Our target is a PIN domain-containing protein from Brachyspira, or possibly one domain of it.

Here is its sequence: MNNKLINVCCLPDTSAISCILSSQDNKLNIHEEERINSLRILKEEINDFVISALVIHELVLGLEEKYLKDDAFIIIMNYIKSYFNSLKIEPLGTKSLKKYREIYNENKFLNKDRAKHKVDALIISNASSYAELNADRYSDFWFLTEDKTMLKYKVNNLKIYSLSDAVKATGRLI

And here is our starting design, a 77-residue minibinder: MSVDDFTEEERKKLAYIIAIHLVAKARENEELREIVYERAQSGRVVDDAAELAGVDDEETLEENRELIRELADILYD

Computed backbone of the complex, before any changes:
Amino acid sequence: MNNKLINVCCLPDTSAISCILSSQDNKLNIHEEERINSLRILKEEINDFVISALVIHELVLGLEEKYLKDDAFIIIMNYIKSYFNSLKIEPLGTKSLKKYREIYNENKFLNKDRAKHKVDALIISNASSYAELNADRYSDFWFLTEDKTMLKYKVNNLKIYSLSDAVKATGRLI
Amino acid sequence: MSVDDFTEEERKKLAYIIAIHLVAKARENEELREIVYERAQSGRVVDDAAELAGVDDEETLEENRELIRELADILYD
């Protein structure tokens, strides 16, 4: 019996998808295995995944630090394209940057590290802008994060989920 | 691995990501910070990133220059 895809767009941050890189190398720890399994289920149930350009930047930075690879951009973009069967990367547009100031100010008390808060706010403002521009195409927009601070953010046009909570929201048994 | 394996639209995204990466990474380097900020403002960071990604579409470049100027102001503030 075939289930139709849930008409949701998922917008993961770095913490939600960095496990993809670990799976290319070796054995995963139990937390990474849980994240990979959750992503597999979500890929089977969800209509689309869209990745912020800032998330790609953070993945590249992590790869450069860990493996010292010269072509980290191409490696990361190929991994994303292969894993999601598409390369839907959302650039920061002017509307994302306008939303940034509101989101930053409304959530600034959740994170005392200003530099991290700026990047977190930019990533989720990118997601919120995408959701606004594409509201006609999807029934809902899920921002996926494993960051405990990001899970506390309030953004009115996004549901903010850990990977496990997103799987529960699909109604699929784990 | 080669940029030639990407479509033109994918290379445009790569150019943008490279520019973001250059600007974001340099903000923590005291020696490079001012130089990279000035090159972000002049459009040189975007032009260099586009050359690396094999992108010569002037509309894309000008859009990226505006975005990267504003992003640099946010990140370097």

The binder meets the target mainly through its first and fourth helices. On the first, Leu14, Ile17 and Ile18 gather around the target's Phe73, while Tyr16 lies against its Ala53, Pro91 and Leu92. Farther along, the binder's His21 and Lys25 both reach the target's Glu64. On the fourth helix, Leu67, Glu70, Leu71 and Ile74 cover a patch that includes the target's Leu92, Leu97, Tyr100 and Leu122.

Every structure here is computed, and each mutation's effect is inferred from the predicted interface, with nothing measured. We compare each candidate with the best design so far, which we call the template. Mutations are always in the binder.

## Position 21

We begin with His21 to Trp, and predicted affinity falls sharply. In the template, this histidine hydrogen-bonds to the target's His57 and Glu64 and nestles against its Val60, Leu61 and Phe73. With tryptophan, the binder cannot be placed reliably, so we have no new contacts to read. Plausibly, the larger ring neither fits the space nor reproduces both hydrogen bonds.

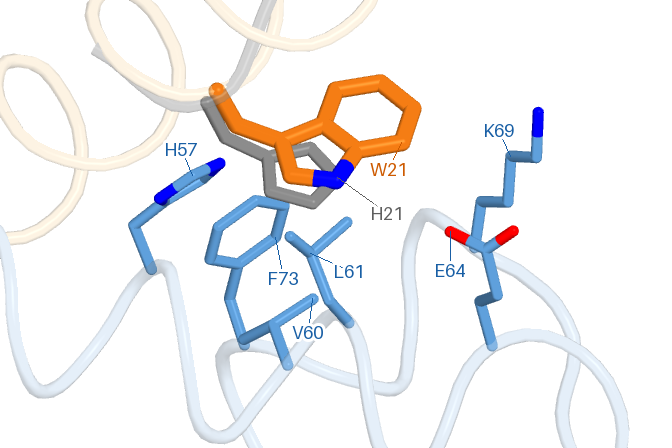
His21 to Trp beside the target's His57, Val60, Leu61, Glu64 and Phe73, with the old side chain gray, the new one orange and the target's residues blue. These views use one predicted model apiece and draw its polar contacts as dashes; the text follows the consensus of the predictions, so the two can differ.

## Positions 25 and 77

Carrying Lys25 to Tyr and Asp77 to Leu, this candidate is expected to bind far less tightly than the template. Lys25, on the first helix, rests on the target's Leu61 and forms a salt bridge with its Glu64. Asp77, the binder's terminal residue, makes a backbone hydrogen bond to the target's Lys118. Again, no trustworthy arrangement emerges. Tyrosine cannot replace the salt bridge, but either mutation could be responsible.

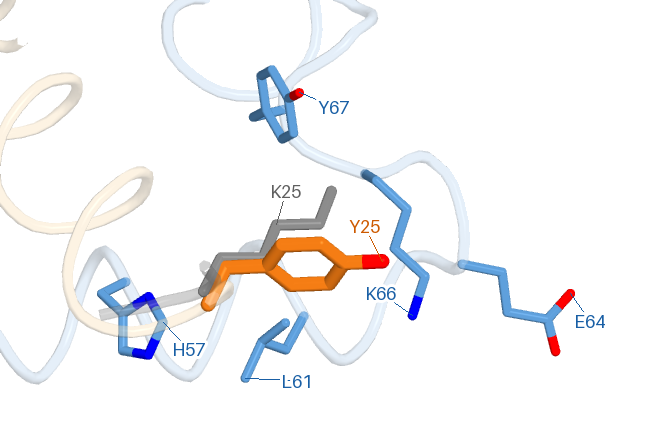
Lys25 to Tyr, with the target's His57, Leu61 and Glu64.

## Position 6

Relative to the template, Phe6 to Tyr gives an equivalent binder in the prediction. This ring, in the opening loop, lies against the target's Ile74, Met77 and Asn78. Tyrosine keeps the first two contacts and hydrogen-bonds to Asn78, while the binder's Ile20 loses touch with the target's His57. An extra hydrogen bond need not pay, perhaps because both partners could otherwise bond to water. We keep phenylalanine.

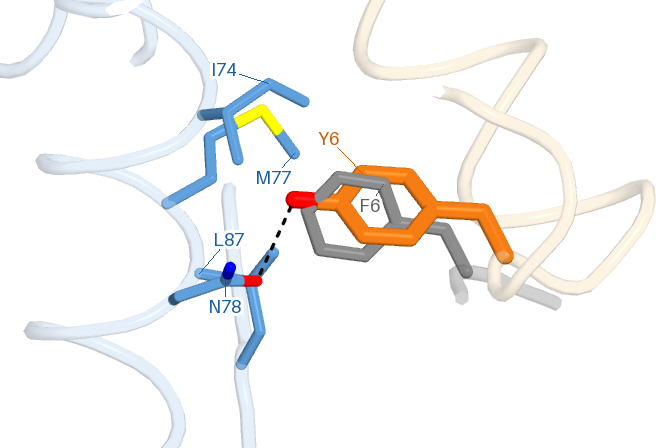
Phe6 to Tyr, with the target's Ile74, Met77, Asn78 and Leu87.

## Positions 21 and 24

With His21 to Asn and Ala24 to Tyr, computed affinity drops steeply. Asparagine keeps the hydrogen bond to the target's His57 and the contact with its Phe73, but no longer reaches Val60, Leu61 or Glu64. One turn along, alanine touches only the target's His57, whereas tyrosine adds Leu61, Val119 and a hydrogen bond to Glu58. These gains may fail to replace what histidine provides, or tyrosine may itself be too bulky.

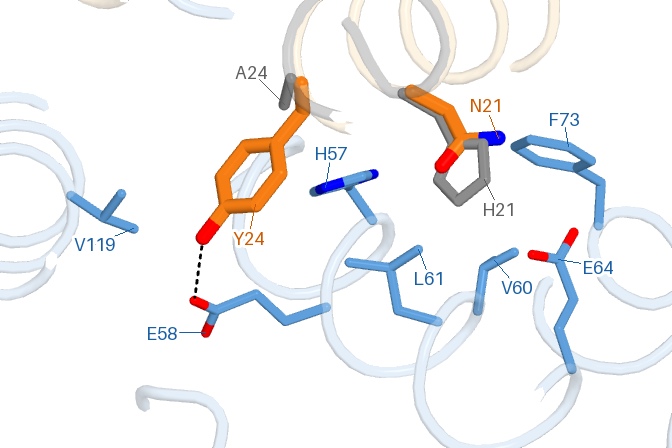
His21 to Asn and Ala24 to Tyr, with the target's His57, Glu58, Leu61, Glu64, Phe73 and Val119.

## Positions 20 and 70

The candidate with Ile20 to Met and Glu70 to Phe is predicted to bind much more weakly than the template. On the first helix, methionine extends isoleucine's contact with the target's His57 to Ala53 and Leu54. On the fourth, phenylalanine still touches the target's Leu97 but gives up glutamate's salt bridge to Arg101. We cannot separate the two effects, but more hydrophobic contact evidently guarantees nothing.

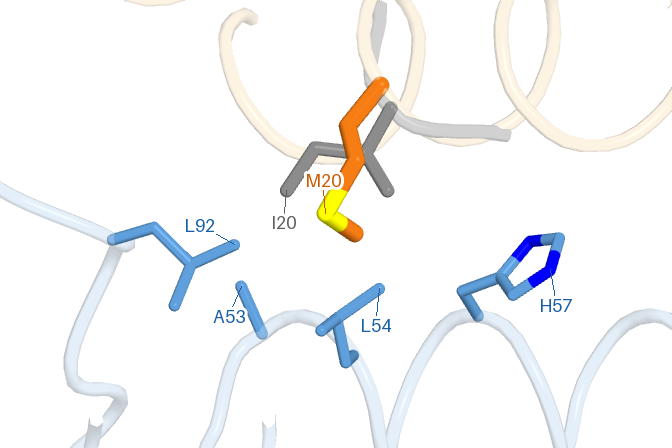
Ile20 to Met, with the target's Ala53, Leu54, His57 and Leu92.

## Position 16

Relative to the template, Tyr16 to Asn makes a better binder in the prediction. Asparagine gives up tyrosine's packing against the target's Ala53 and Leu92, yet keeps the contact with Pro91 and the hydrogen bond to the Leu92 backbone. The binder's Ile20 shifts from the target's His57 to Leu92, and its Glu66 meets the target's Thr94. Its Lys25 also comes near the target's like-charged Lys69.

A compact polar side chain may satisfy this loop's backbone while leaving room for neighbors to settle. This candidate becomes the template.

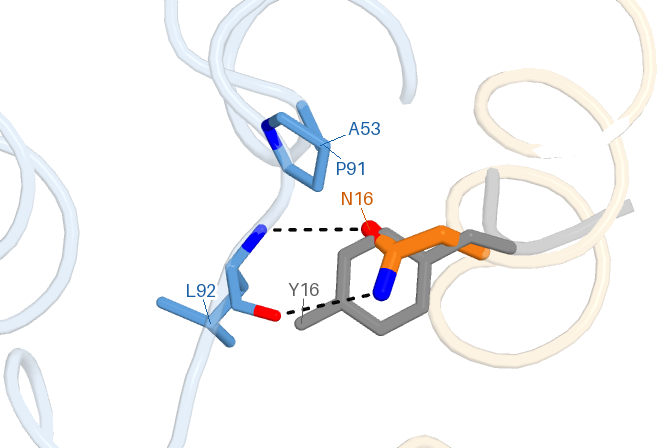
Tyr16 to Asn, with the target's Ala53, Pro91 and Leu92.

## Positions 24 and 67

Next come Ala24 to Val and Leu67 to Val, and predicted affinity rises. Val24 touches the target's His57, just as alanine does. On the fourth helix, Val67 keeps leucine's contacts with the target's Leu92, Gly93 and Leu97, and adds Thr94. Elsewhere, the binder's Ile20 regains the target's His57, and its Lys13 moves its hydrogen bond from the backbone of the target's Leu87 to that of Ile89.

The binder seems to reseat itself, though this pair alone cannot tell us which valine matters. Both join Asn16 in the template.

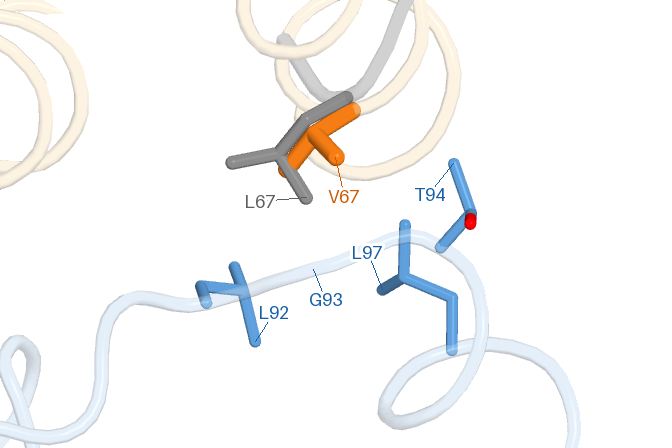
Leu67 to Val, with the target's Leu92, Gly93, Thr94 and Leu97.

## Position 75

Taken alone, Leu75 to Phe is expected to bind about as tightly as the template. Near the end of the fourth helix, leucine only grazes the target's Lys118, Val119 and Leu122, while phenylalanine sits firmly against them. But the binder's Ile74 trades the target's Leu122 for Lys118, so the ring may largely redistribute the packing. Leucine stays.

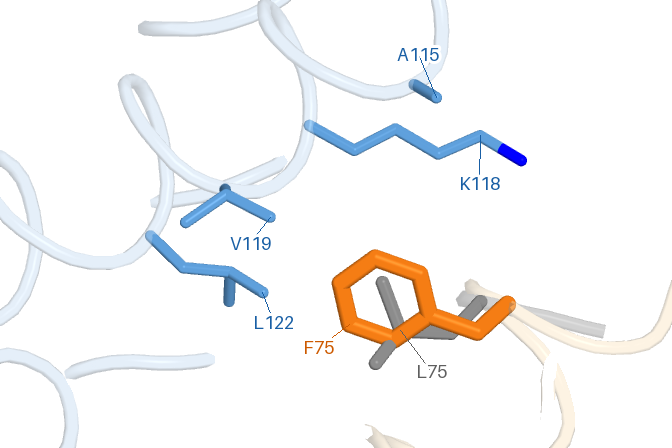
Leu75 to Phe, with the target's Lys118, Val119 and Leu122.

## Positions 63 and 74

Together, Glu63 to Arg and Ile74 to Glu give a binder predicted to match the template. Glu63 only brushes the target's Gly93 and Thr94, and arginine finds no lasting partner. At the binder's position 74, glutamate loses the target's Leu122 but gains a hydrogen bond to Tyr100 and a salt bridge to Lys118. Polar contacts may be compensating for lost hydrophobic ones. We adopt neither mutation.

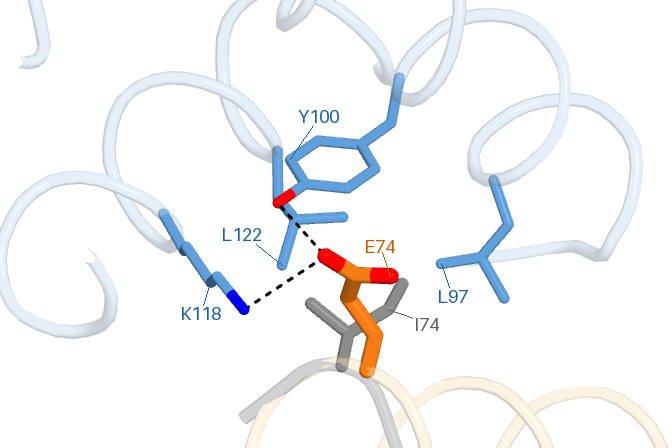
The binder's Ile74 to Glu, with the target's Tyr100, Lys118 and Leu122.

## Position 74

When we mutate the binder's Ile74 to Leu, computed affinity holds steady. Both side chains lie against the target's Tyr100 and Leu122, and the backbone hydrogen bond to Lys118 survives, although the binder's Val67 slips off the target's Leu97. That bond needs no particular side chain, which may partly explain this position's tolerance. We keep isoleucine.

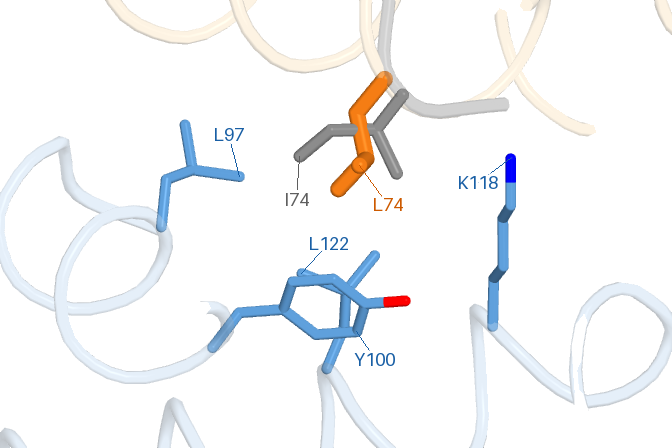
The binder's Ile74 to Leu, with the target's Tyr100, Lys118 and Leu122.

## Positions 16 and 52

With Asn16 to Thr and Leu52 to Ala, the candidate is expected to bind less tightly than the template. Threonine still touches the target's Pro91 but loses the hydrogen bond to the Leu92 backbone, suggesting that smallness alone is insufficient. Position 52, on the third helix, has no persistent target contact before or after, but shrinking it could loosen the binder's own fold. Either mutation might carry the cost.

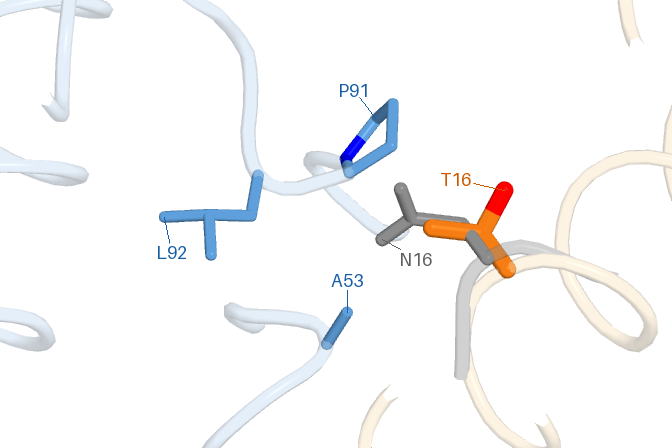
Asn16 to Thr, with the target's Ala53, Pro91 and Leu92.

## Position 70

Relative to the template, Glu70 to Asp yields an equivalent binder by prediction. In this template, Glu70 no longer bridges to the target's Arg101 and simply touches Leu97. The shorter aspartate does the same. A salt bridge appears between the binder's Asp77 and the target's Arg114, with no evident net benefit, and glutamate stays.

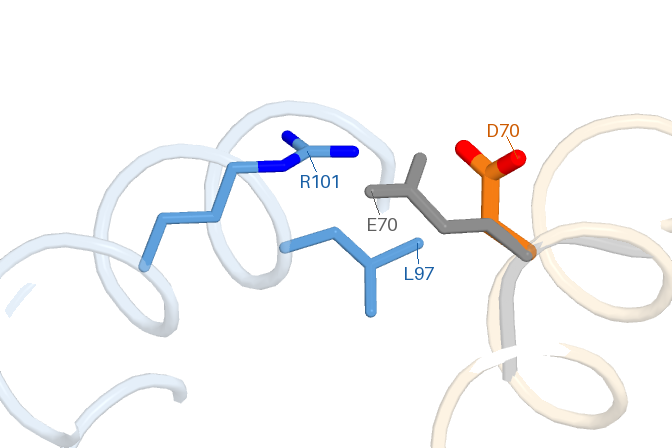
Glu70 to Asp, with the target's Leu97 and Arg101.

## Position 67

Now we reverse an earlier mutation with Val67 to Leu, and predicted affinity falls. Leucine keeps the target's Leu92, Gly93 and Leu97 but loses Thr94. The binder's Ile20 also parts from the target's His57, and its Ile74 from Leu122. Since Val24 remains, this isolates a benefit of Val67, whose shorter side chain probably lets both helices sit more snugly. We keep valine.

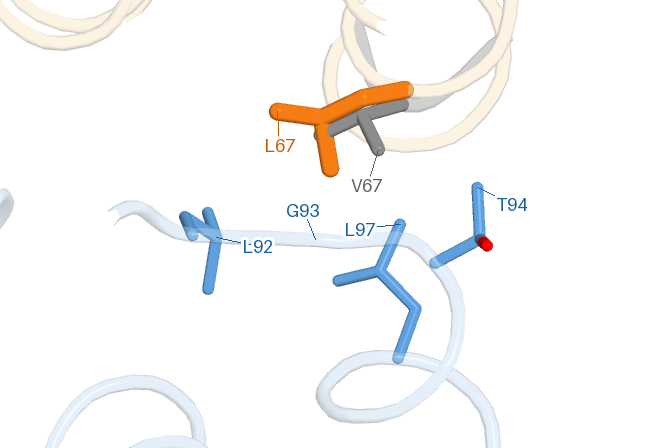
Val67 to Leu, with the target's Leu92, Gly93, Thr94 and Leu97.

## Position 13

Taken alone, Lys13 to Glu is predicted to bind more weakly than the template. From the first helix, lysine touches the target's Ile89 and Pro91 and donates a hydrogen bond to the Ile89 backbone. Glutamate cannot donate that bond, loses Pro91, and pairs with the target's Lys81. The binder's Phe6 and Glu10 both leave the target's Leu87. The new salt bridge seems a poor exchange, perhaps because Glu10 already engages that lysine.

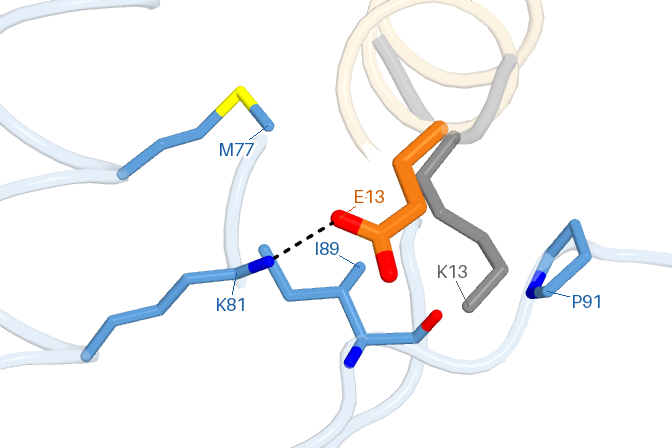
Lys13 to Glu, with the target's Lys81, Ile89 and Pro91.

## Positions 1 and 71

Relative to the template, Met1 to Gln with Leu71 to Pro makes a far poorer binder in the prediction. Methionine rests on the target's Ile74 and Asn78, whereas glutamine only skims the former. Proline keeps leucine's contact with the target's Leu92 and adds Leu97, but the binder's Ile20, Glu66 and Val67 lose contacts. Proline lacks the amide hydrogen a helix needs, so distortion of the fourth helix is a likely cause, though it is not tested alone.

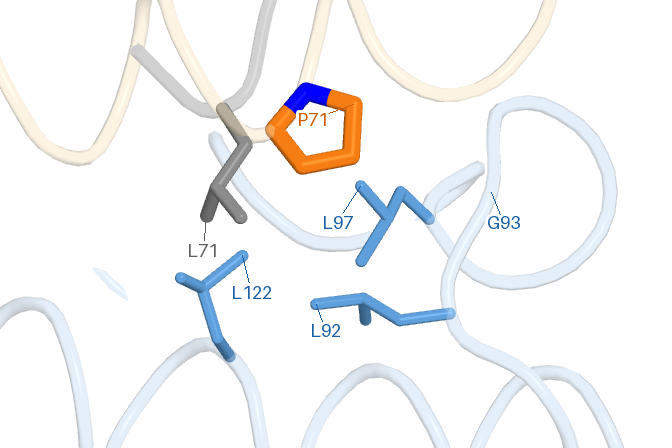
Leu71 to Pro, with the target's Leu92, Gly93, Leu97 and Leu122.

## Position 70 with isoleucine

With Glu70 to Ile, computed affinity is about unchanged. Isoleucine touches the target's Leu97, just as glutamate and aspartate do. In this template, that contact appears indifferent to charge, and we keep glutamate.

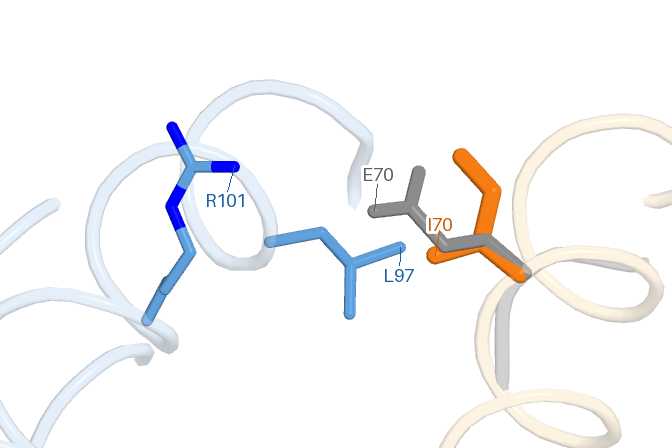
Glu70 to Ile, with the target's Leu97 and Arg101.

## The design as a whole

Our best design carries Tyr16 to Asn, Ala24 to Val and Leu67 to Val. It is predicted to bind far better than the starting design, and its interface is modelled with confidence.

Here is its sequence: MSVDDFTEEERKKLANIIAIHLVVKARENEELREIVYERAQSGRVVDDAAELAGVDDEETLEENREVIRELADILYD

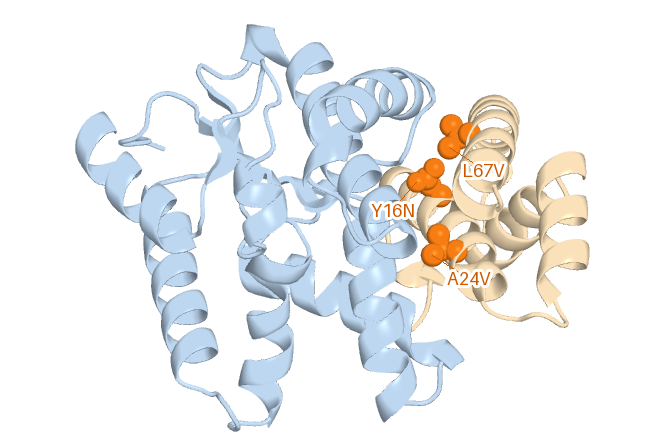
The whole final complex, with the target pale blue, the binder pale orange and the side chains that differ from the start as orange spheres.

So what does this target want? The predictions favor keeping the binder's His21, which combines packing with hydrogen bonds to the target's His57 and Glu64, and Lys13, which bonds to the target's backbone. Against the target's loop from Pro91 to Thr94, they favor compact side chains: a hydrogen-bonding asparagine at binder position 16 and valine at 67.

The binder's hydrophobic Leu14, Ile17 and Ile18 also carry the modelled interface, though we never vary them. Ile20, Val24, Lys25 and Leu71 contribute contacts too, but change only in pairs. Binder positions 6, 70, 74 and 75 accept some alternatives without predicted gain.

The predictions argue against bulk at binder position 21, a negative charge at 13 and, less directly, proline within the fourth helix. Above all, they favor side chains that let both helices settle against the target over those that merely add contacts.